Student: The target is ribonuclease VapC, with this sequence: MVIIDTNIIIDHLRQRDKKDTDYMILARDSKSELAISVITLQELYSGSSTKKEEAEKLLLASIAPLKILPYTYEVSQFAGEIMRDSEKPIEFADAAIAATTIVYGGQLLTLDKKDFSHIKDLRIRE

The starting nanobody is: EVQLVESGGGLVQPGGSLTLSCAASGFTFSSYNMAWYRQAPGKKRELVAGIIVTGRTTYMDSVKGRFTISRDNAKNSVYLQMNSLRAEDTAVYYCATFYLDGDGEPVSASDLWGQGTLVTVSS

In silico complex, binder last:
């Protein structure tokens, strides 16, 4: 399973030519199950562009093939432990996505590998 | 080279105990969910027990209360303590990695399997 960070989806949505986005390359070439956290869905809808029907339709079409993983009690507890035990501050959404990835036993695809590189036991996809 | 090596199998009488070990090498063991699977002759391979990175465990119903999975990340090892063994526990036991699907059900994560260790429970 590959868990896709929010910035991968945002980058895909912003490109006029979507054939060679990191998201499209992953979707085309991967045999793995592709997923996002439900927290990624919240982040995507927090964008003001989703006020417009056409932009929302594009968003929903883009994520339609993806599994949406729940923010369970176990995931939220572990996300809190990551934030508590980290030597540097971690944003809420990053901790939630990292905890989801670890609990589900997957790999994380992200554009900001440095933001995740210090999280113990997190596998980051190259 | 990525390897999983099972050991500790053997012949045991019903009601007996065995401890299986799996030594991992060639990957970052602490970042993987680990499981024991078993396959009896002519049967499908089935999940026996799993342990996720956070330490939470899961067991198939027929082994719950008899078997205990554990891991030692410092030794890159996963263990299966098998107590109160029964004839139906006779199988080849495999160590493997796994992931959870969207419903929280274990799925084999990769082609990463050990060679297996035979457990025979016979009087």
């Amino acid at each position: 399973m590959v868990i896709i960070d929010t910035n991968i989806i945002i980058d895909h949505l912003r490109q006029r030519d979507k054939k060679d986005t990191d998201y499209m390359i992953l979707a085309r070439d991967s045999k793995s199950e592709l997923a996002i956290s439900v927290i990624t869905l919240q982040e995507l809808y927090s964008g003001s562009s989703t006020k417009k029907e056409e932009a929302e339709k594009l968003l929903l079409a883009s994520i339609a093939p993806l599994k949406i993983l729940p923010y369970t009690y176990e995931v939220s507890q572990f996300a809190g432990e990551i934030m508590r035990d980290s030597e540097k501050p971690i944003e809420f959404a990053d901790a939630a996505i990292a905890a989801t990835t670890i609990v589900y036993g997957g790999q994380l695809l992200t554009l900001d590998k440095k933001d995740f590189s210090h999280i113990k036991d997190l596998r980051i996809r190259e | 080279e990525v390897q999983l090596v099972e050991s500790g199998g053997g012949l045991v009488q019903p009601g007996g105990s065995l401890t299986l070990s799996c030594a991992a090498s060639g990957f970052t063991f602490s970042s993987y969910n680990m499981a024991w699977y078993r396959q009896a002759p002519g049967k499908k391979r089935e999940l026996v027990a799993g342990i996720i990175v956070t330490g939470r465990t899961t067991y198939m119903d027929s082994v719950k209360g008899r078997f205990t999975i554990s891991r030692d990340n410092a030794k890159n090892s996963v263990y299966l303590q098998m107590n109160s063994l029964r004839a139906e526990d006779t199988a080849v036991y495999y160590c493997a990695t796994f992931y959870l699907d969207g419903d929280g059900e274990p799925v084999s994560a990769s082609d990463l399997w050990g060679q297996g260790t035979l457990v025979t429970v016979s009087s």

Tutor: Every structure and binding outcome here is a computed prediction, and nothing is measured.

Student: Numbering each chain sequentially, the first variant puts N33Q in the binder's CDR1 and L100F in its CDR3. What happens?

Tutor: The starting design has no reliable placement on the target, so Asn33 and Leu100 have no assignable partners. The variant is predicted to bind more weakly. Its placement is also uncertain, and neither mutation can be blamed individually.

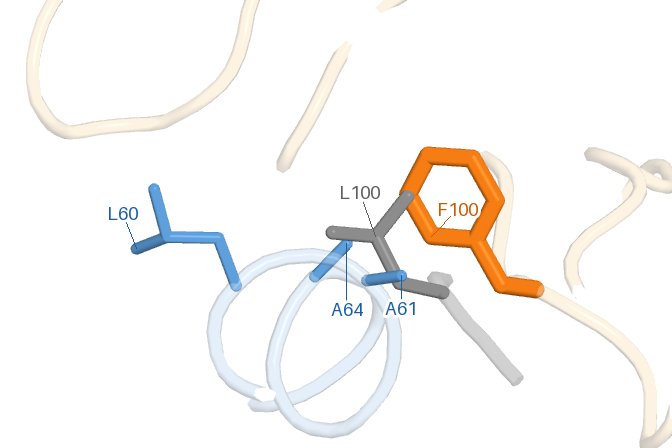
L100F near target Leu60, Ala61 and Ala64, with the designs overlaid, the old side chain gray, the new one orange and target residues blue. Only one of the repeated predictions is pictured each time, with dashes for its possible hydrogen bonds; only those that persist from model to model count as bonds in the text.

Student: What about V53W in CDR2 with G102V in CDR3?

Tutor: What Val53 and Gly102 touch is unknown, and the predicted effect is negative. Both mutations add hydrophobic bulk, but no dependable interface emerges.

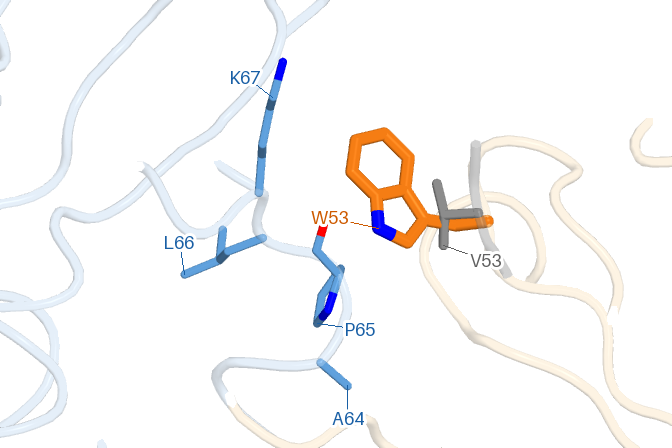
V53W in overlaid designs, beside target Ala64, Pro65, Leu66 and Lys67.

Student: And T54W alone?

Tutor: Thr54, in CDR2, has no established contacts in the starting design. Tryptophan is expected to hurt. The complex remains too uncertain to show why.

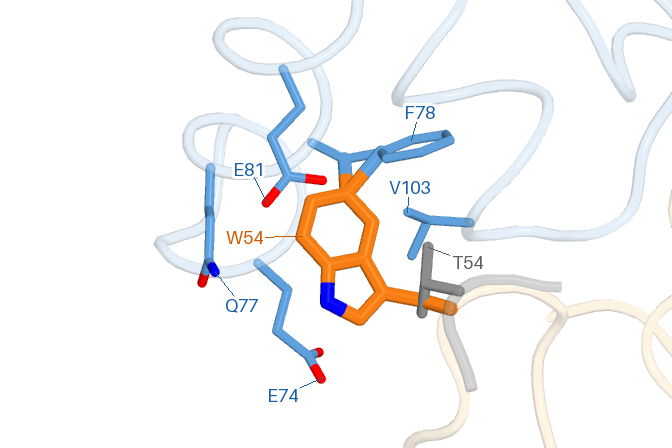
T54W with target Glu74, Gln77, Phe78, Glu81 and Val103.

Student: How does N33L fare alongside D101R?

Tutor: Neither Asn33 nor Asp101, in CDR3, has a known partner. This pair is predicted to bind more weakly. It removes a polar amide and reverses a charge, without settling the nanobody anywhere.

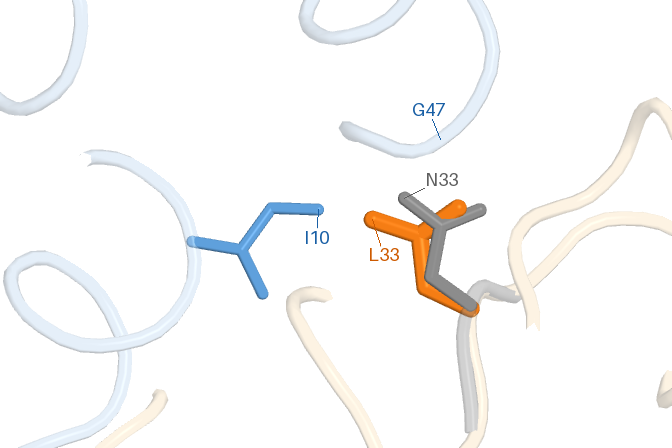
N33L in overlaid designs, near target Ile10 and Gly47.

Student: Suppose we combine S30D in CDR1 with Y99I in CDR3?

Tutor: The surroundings of Ser30 and Tyr99 are unresolved, and the mutations are expected to hurt. I cannot separate the added charge from the lost aromatic ring, and there is no trustworthy interface to inspect.

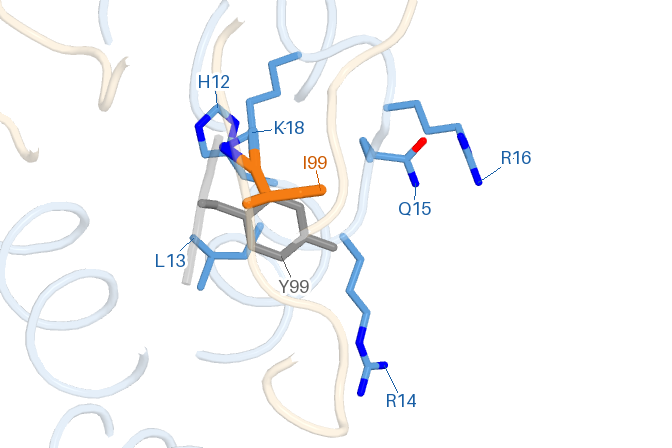
Y99I in overlaid designs, with target residues including His12, Leu13 and Arg14.

Student: What does Y32R do?

Tutor: Tyr32 sits in CDR1, with no contacts I can assign. Trading its ring for a flexible, positively charged side chain has a negative predicted effect. The binding arrangement stays undefined, so the cause is unclear.

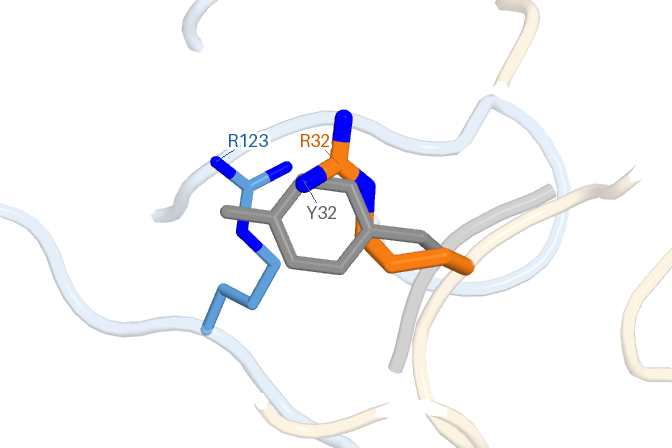
Y32R beside target Arg123.

Student: And two CDR2 mutations, I52Y and R56K?

Tutor: Again, the old residues, Ile52 and Arg56, have no identifiable partners. Weaker binding is predicted. Lysine keeps the charge and tyrosine adds a ring, but the variant still lacks a credible position.

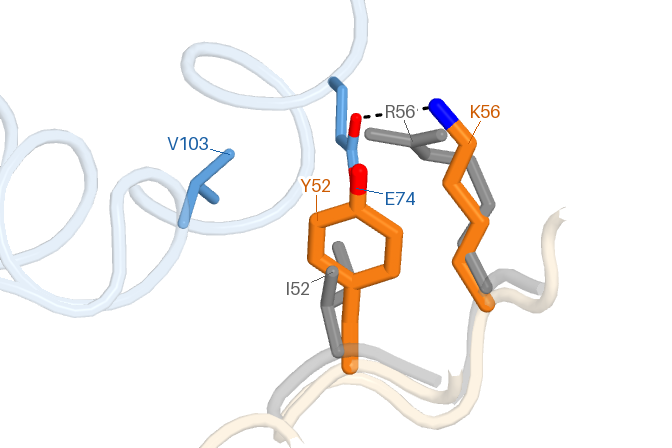
R56K and I52Y with target Glu74 and Val103.

Student: What about S31Y in CDR1 with D101I in CDR3?

Tutor: Ser31 and Asp101 cannot be placed against the target, and replacing them is expected to hurt. No clear interface appears to explain it. The starting design remains the incumbent.

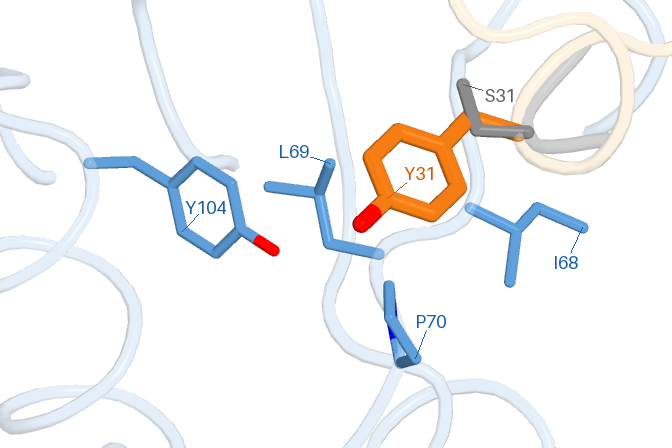
S31Y in overlaid designs, near target Ile68, Leu69, Pro70 and Tyr104.

Student: How does N33H do by itself?

Tutor: It replaces Asn33, whose contacts are undefined. This variant is predicted to bind far more tightly and becomes the incumbent. The nanobody now has a definite placement, with His33 hydrogen bonding to the backbone of target Val103 and Gly105 and resting against Gly105.

Histidine holds its hydrogen-bonding nitrogens in a flat, rigid ring, which plausibly fits this stretch of backbone better than asparagine's amide. The earlier glutamine and leucine variants are consistent with that, though each carries a second mutation.

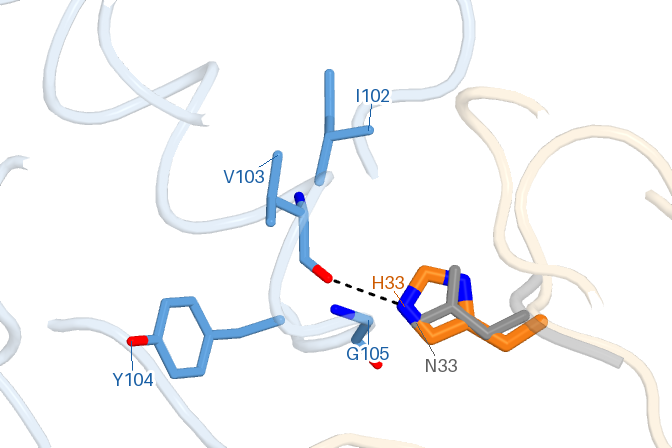
N33H with target Ile102, Val103, Tyr104 and Gly105.

Student: With His33 carried forward, what does T54L do?

Tutor: In the incumbent, Thr54 lies against Phe78 on a target helix. The predicted effect is strongly negative, and the placement becomes uncertain again. Leucine might seem a natural partner for phenylalanine, but this spot may need threonine's compact shape or its hydroxyl. The earlier tryptophan result points the same way, although it comes from a design without His33.

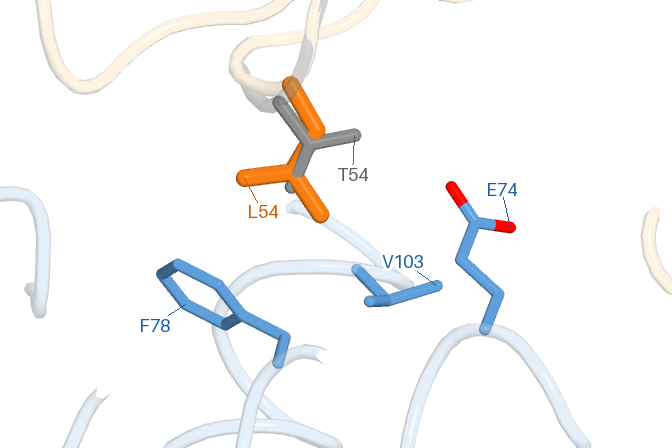
T54L beside target Glu74, Phe78 and Val103.

Student: What about G102P in CDR3?

Tutor: Gly102 only grazes target Met1, Glu33, Lys67 and Leu69. With proline, the design is predicted to bind much more weakly. Pro102 does settle against Lys67 and Leu69 on a target strand, so the contacts do not explain the loss. Perhaps restricting a flexible glycine position strains the rest of this particular loop sequence.

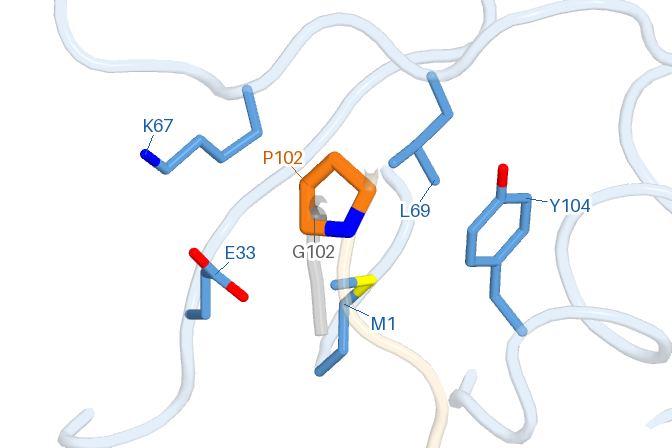
G102P with target Met1, Glu33, Lys67, Leu69 and Tyr104.

Student: And T54L together with G102P?

Tutor: Thr54 meets target Phe78, while Gly102 brushes the same target residues as before. The combination is expected to hurt badly. It has no reliable placement, and with each mutation unfavorable alone, there is no sign that either compensates for the other.

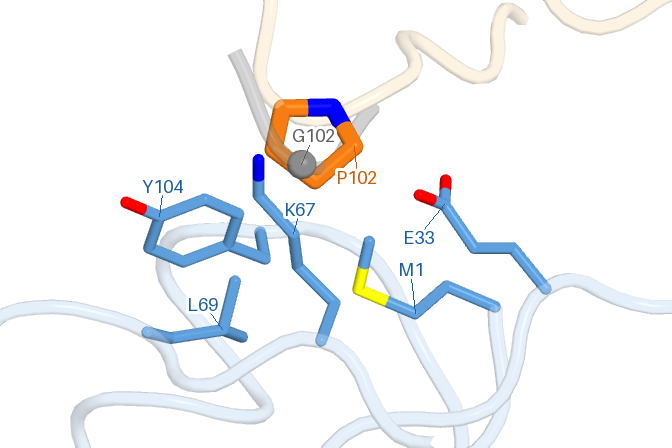
G102P in overlaid designs, near target Met1, Glu33, Lys67, Leu69 and Tyr104.

Student: What if G102P is paired with S108P, also in CDR3?

Tutor: Gly102 has only those glancing contacts, and Ser108 makes no lasting contact with the target. The predicted effect is positive, so both prolines join His33 in the new incumbent.

Pro102 rests on target Lys67 and Leu69, just as it does alone, and Pro108 gains no steady partner. Comparison with G102P alone shows that S108P makes the difference when Pro102 is present, yet the contacts cannot say how. Proline limits backbone rotation, so the pair may favor a loop shape that accommodates Pro102. No variant shows whether S108P would help by itself.

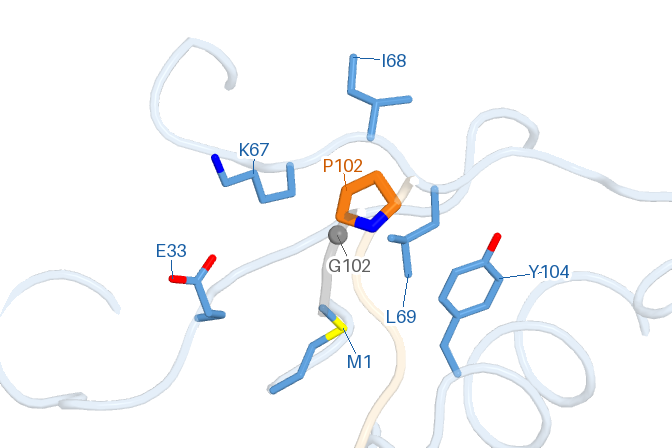
G102P with target residues including Lys67, Ile68, Leu69 and Tyr104.

Student: On that incumbent, what does H33Q do?

Tutor: His33 lies against target Val103 and Gly105 and hydrogen bonds to their backbone. The glutamine variant is predicted to bind far more weakly, and the defined interface is lost. Glutamine can also donate and accept hydrogen bonds, so polarity alone seems insufficient. The ring's shape and fixed geometry probably matter.

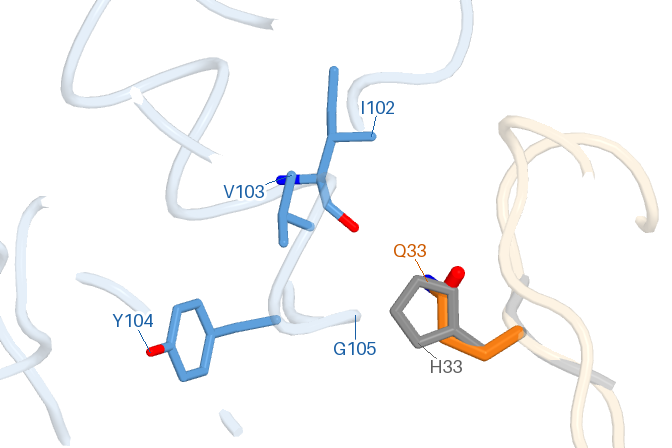
H33Q in overlaid designs, beside target Ile102, Val103, Tyr104 and Gly105.

Student: And S31Y as a single mutation?

Tutor: Ser31 nestles against target Asp121 and Arg123, and its backbone hydrogen bonds to Arg123. Tyrosine is expected to hurt greatly, leaving the nanobody without a convincing position. A large ring probably cannot fit where the loop approaches so closely, and may push that backbone bond out of reach.

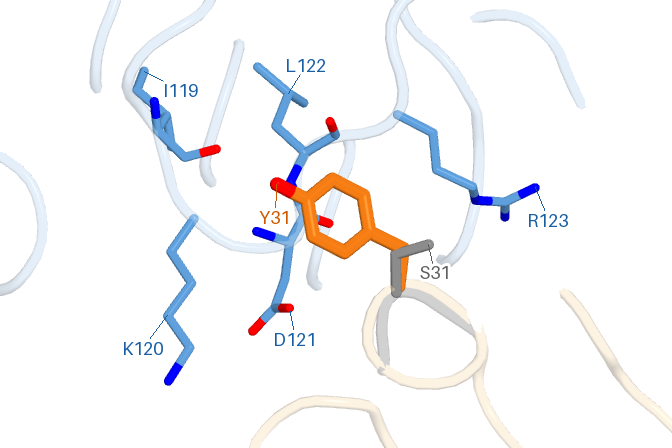
S31Y in overlaid designs, with target Ile119 through Arg123.

Student: Which design comes out best overall?

Tutor: The one carrying N33H, G102P and S108P. It has a confidently modelled interface and is predicted to bind far more tightly than the start.

Its sequence is: EVQLVESGGGLVQPGGSLTLSCAASGFTFSSYHMAWYRQAPGKKRELVAGIIVTGRTTYMDSVKGRFTISRDNAKNSVYLQMNSLRAEDTAVYYCATFYLDPDGEPVPASDLWGQGTLVTVSS

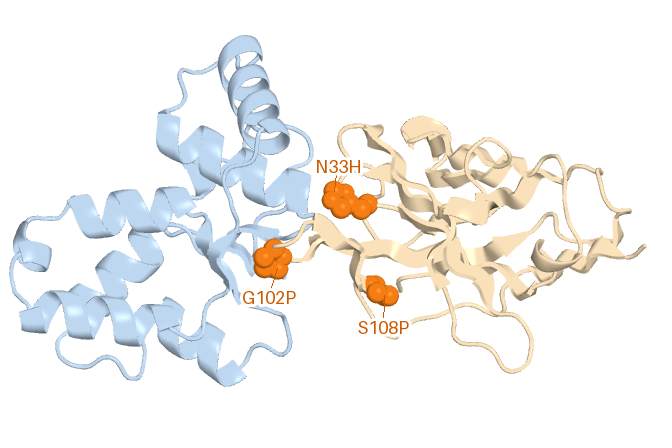
The whole final complex, with the target pale blue, the binder pale orange and the side chains changed by N33H, G102P and S108P as orange spheres.

Student: So what does this target want from a binder?

Tutor: The predictions favor an interface built around target residues 102 to 105, with all three binder loops taking part. The clearest preference is for histidine at binder position 33, bonding to the backbone of target Val103 and Gly105. Nearby in CDR1, Ser30 hydrogen bonds to target Asp121, a small Ser31 fits against Asp121 and Arg123, and Tyr32 both leans on and hydrogen bonds to that arginine.

In CDR2, Val53 contacts target Ile102 and Asp121, compact Thr54 meets target Phe78, and positively charged Arg56 forms a salt bridge with target Glu74. In CDR3, Tyr99 lies against target Met1, Glu33 and Gly105, while Leu100 touches target Tyr104 and shares a backbone-to-backbone hydrogen bond with it. Pro102 covers target Lys67 and Leu69.

The case for keeping binder Ser30, Tyr32, Val53, Arg56, Tyr99 and Leu100 rests mainly on these modelled contacts, since their replacements appear only in poorly placed designs, mostly in pairs. The firmer lesson is that the predictions favor histidine at 33, small polar side chains at 31 and 54, and prolines at 102 and 108 together. They disfavor an amide at 33, tyrosine at 31, bulkier hydrophobic residues at 54, and Pro102 without Pro108.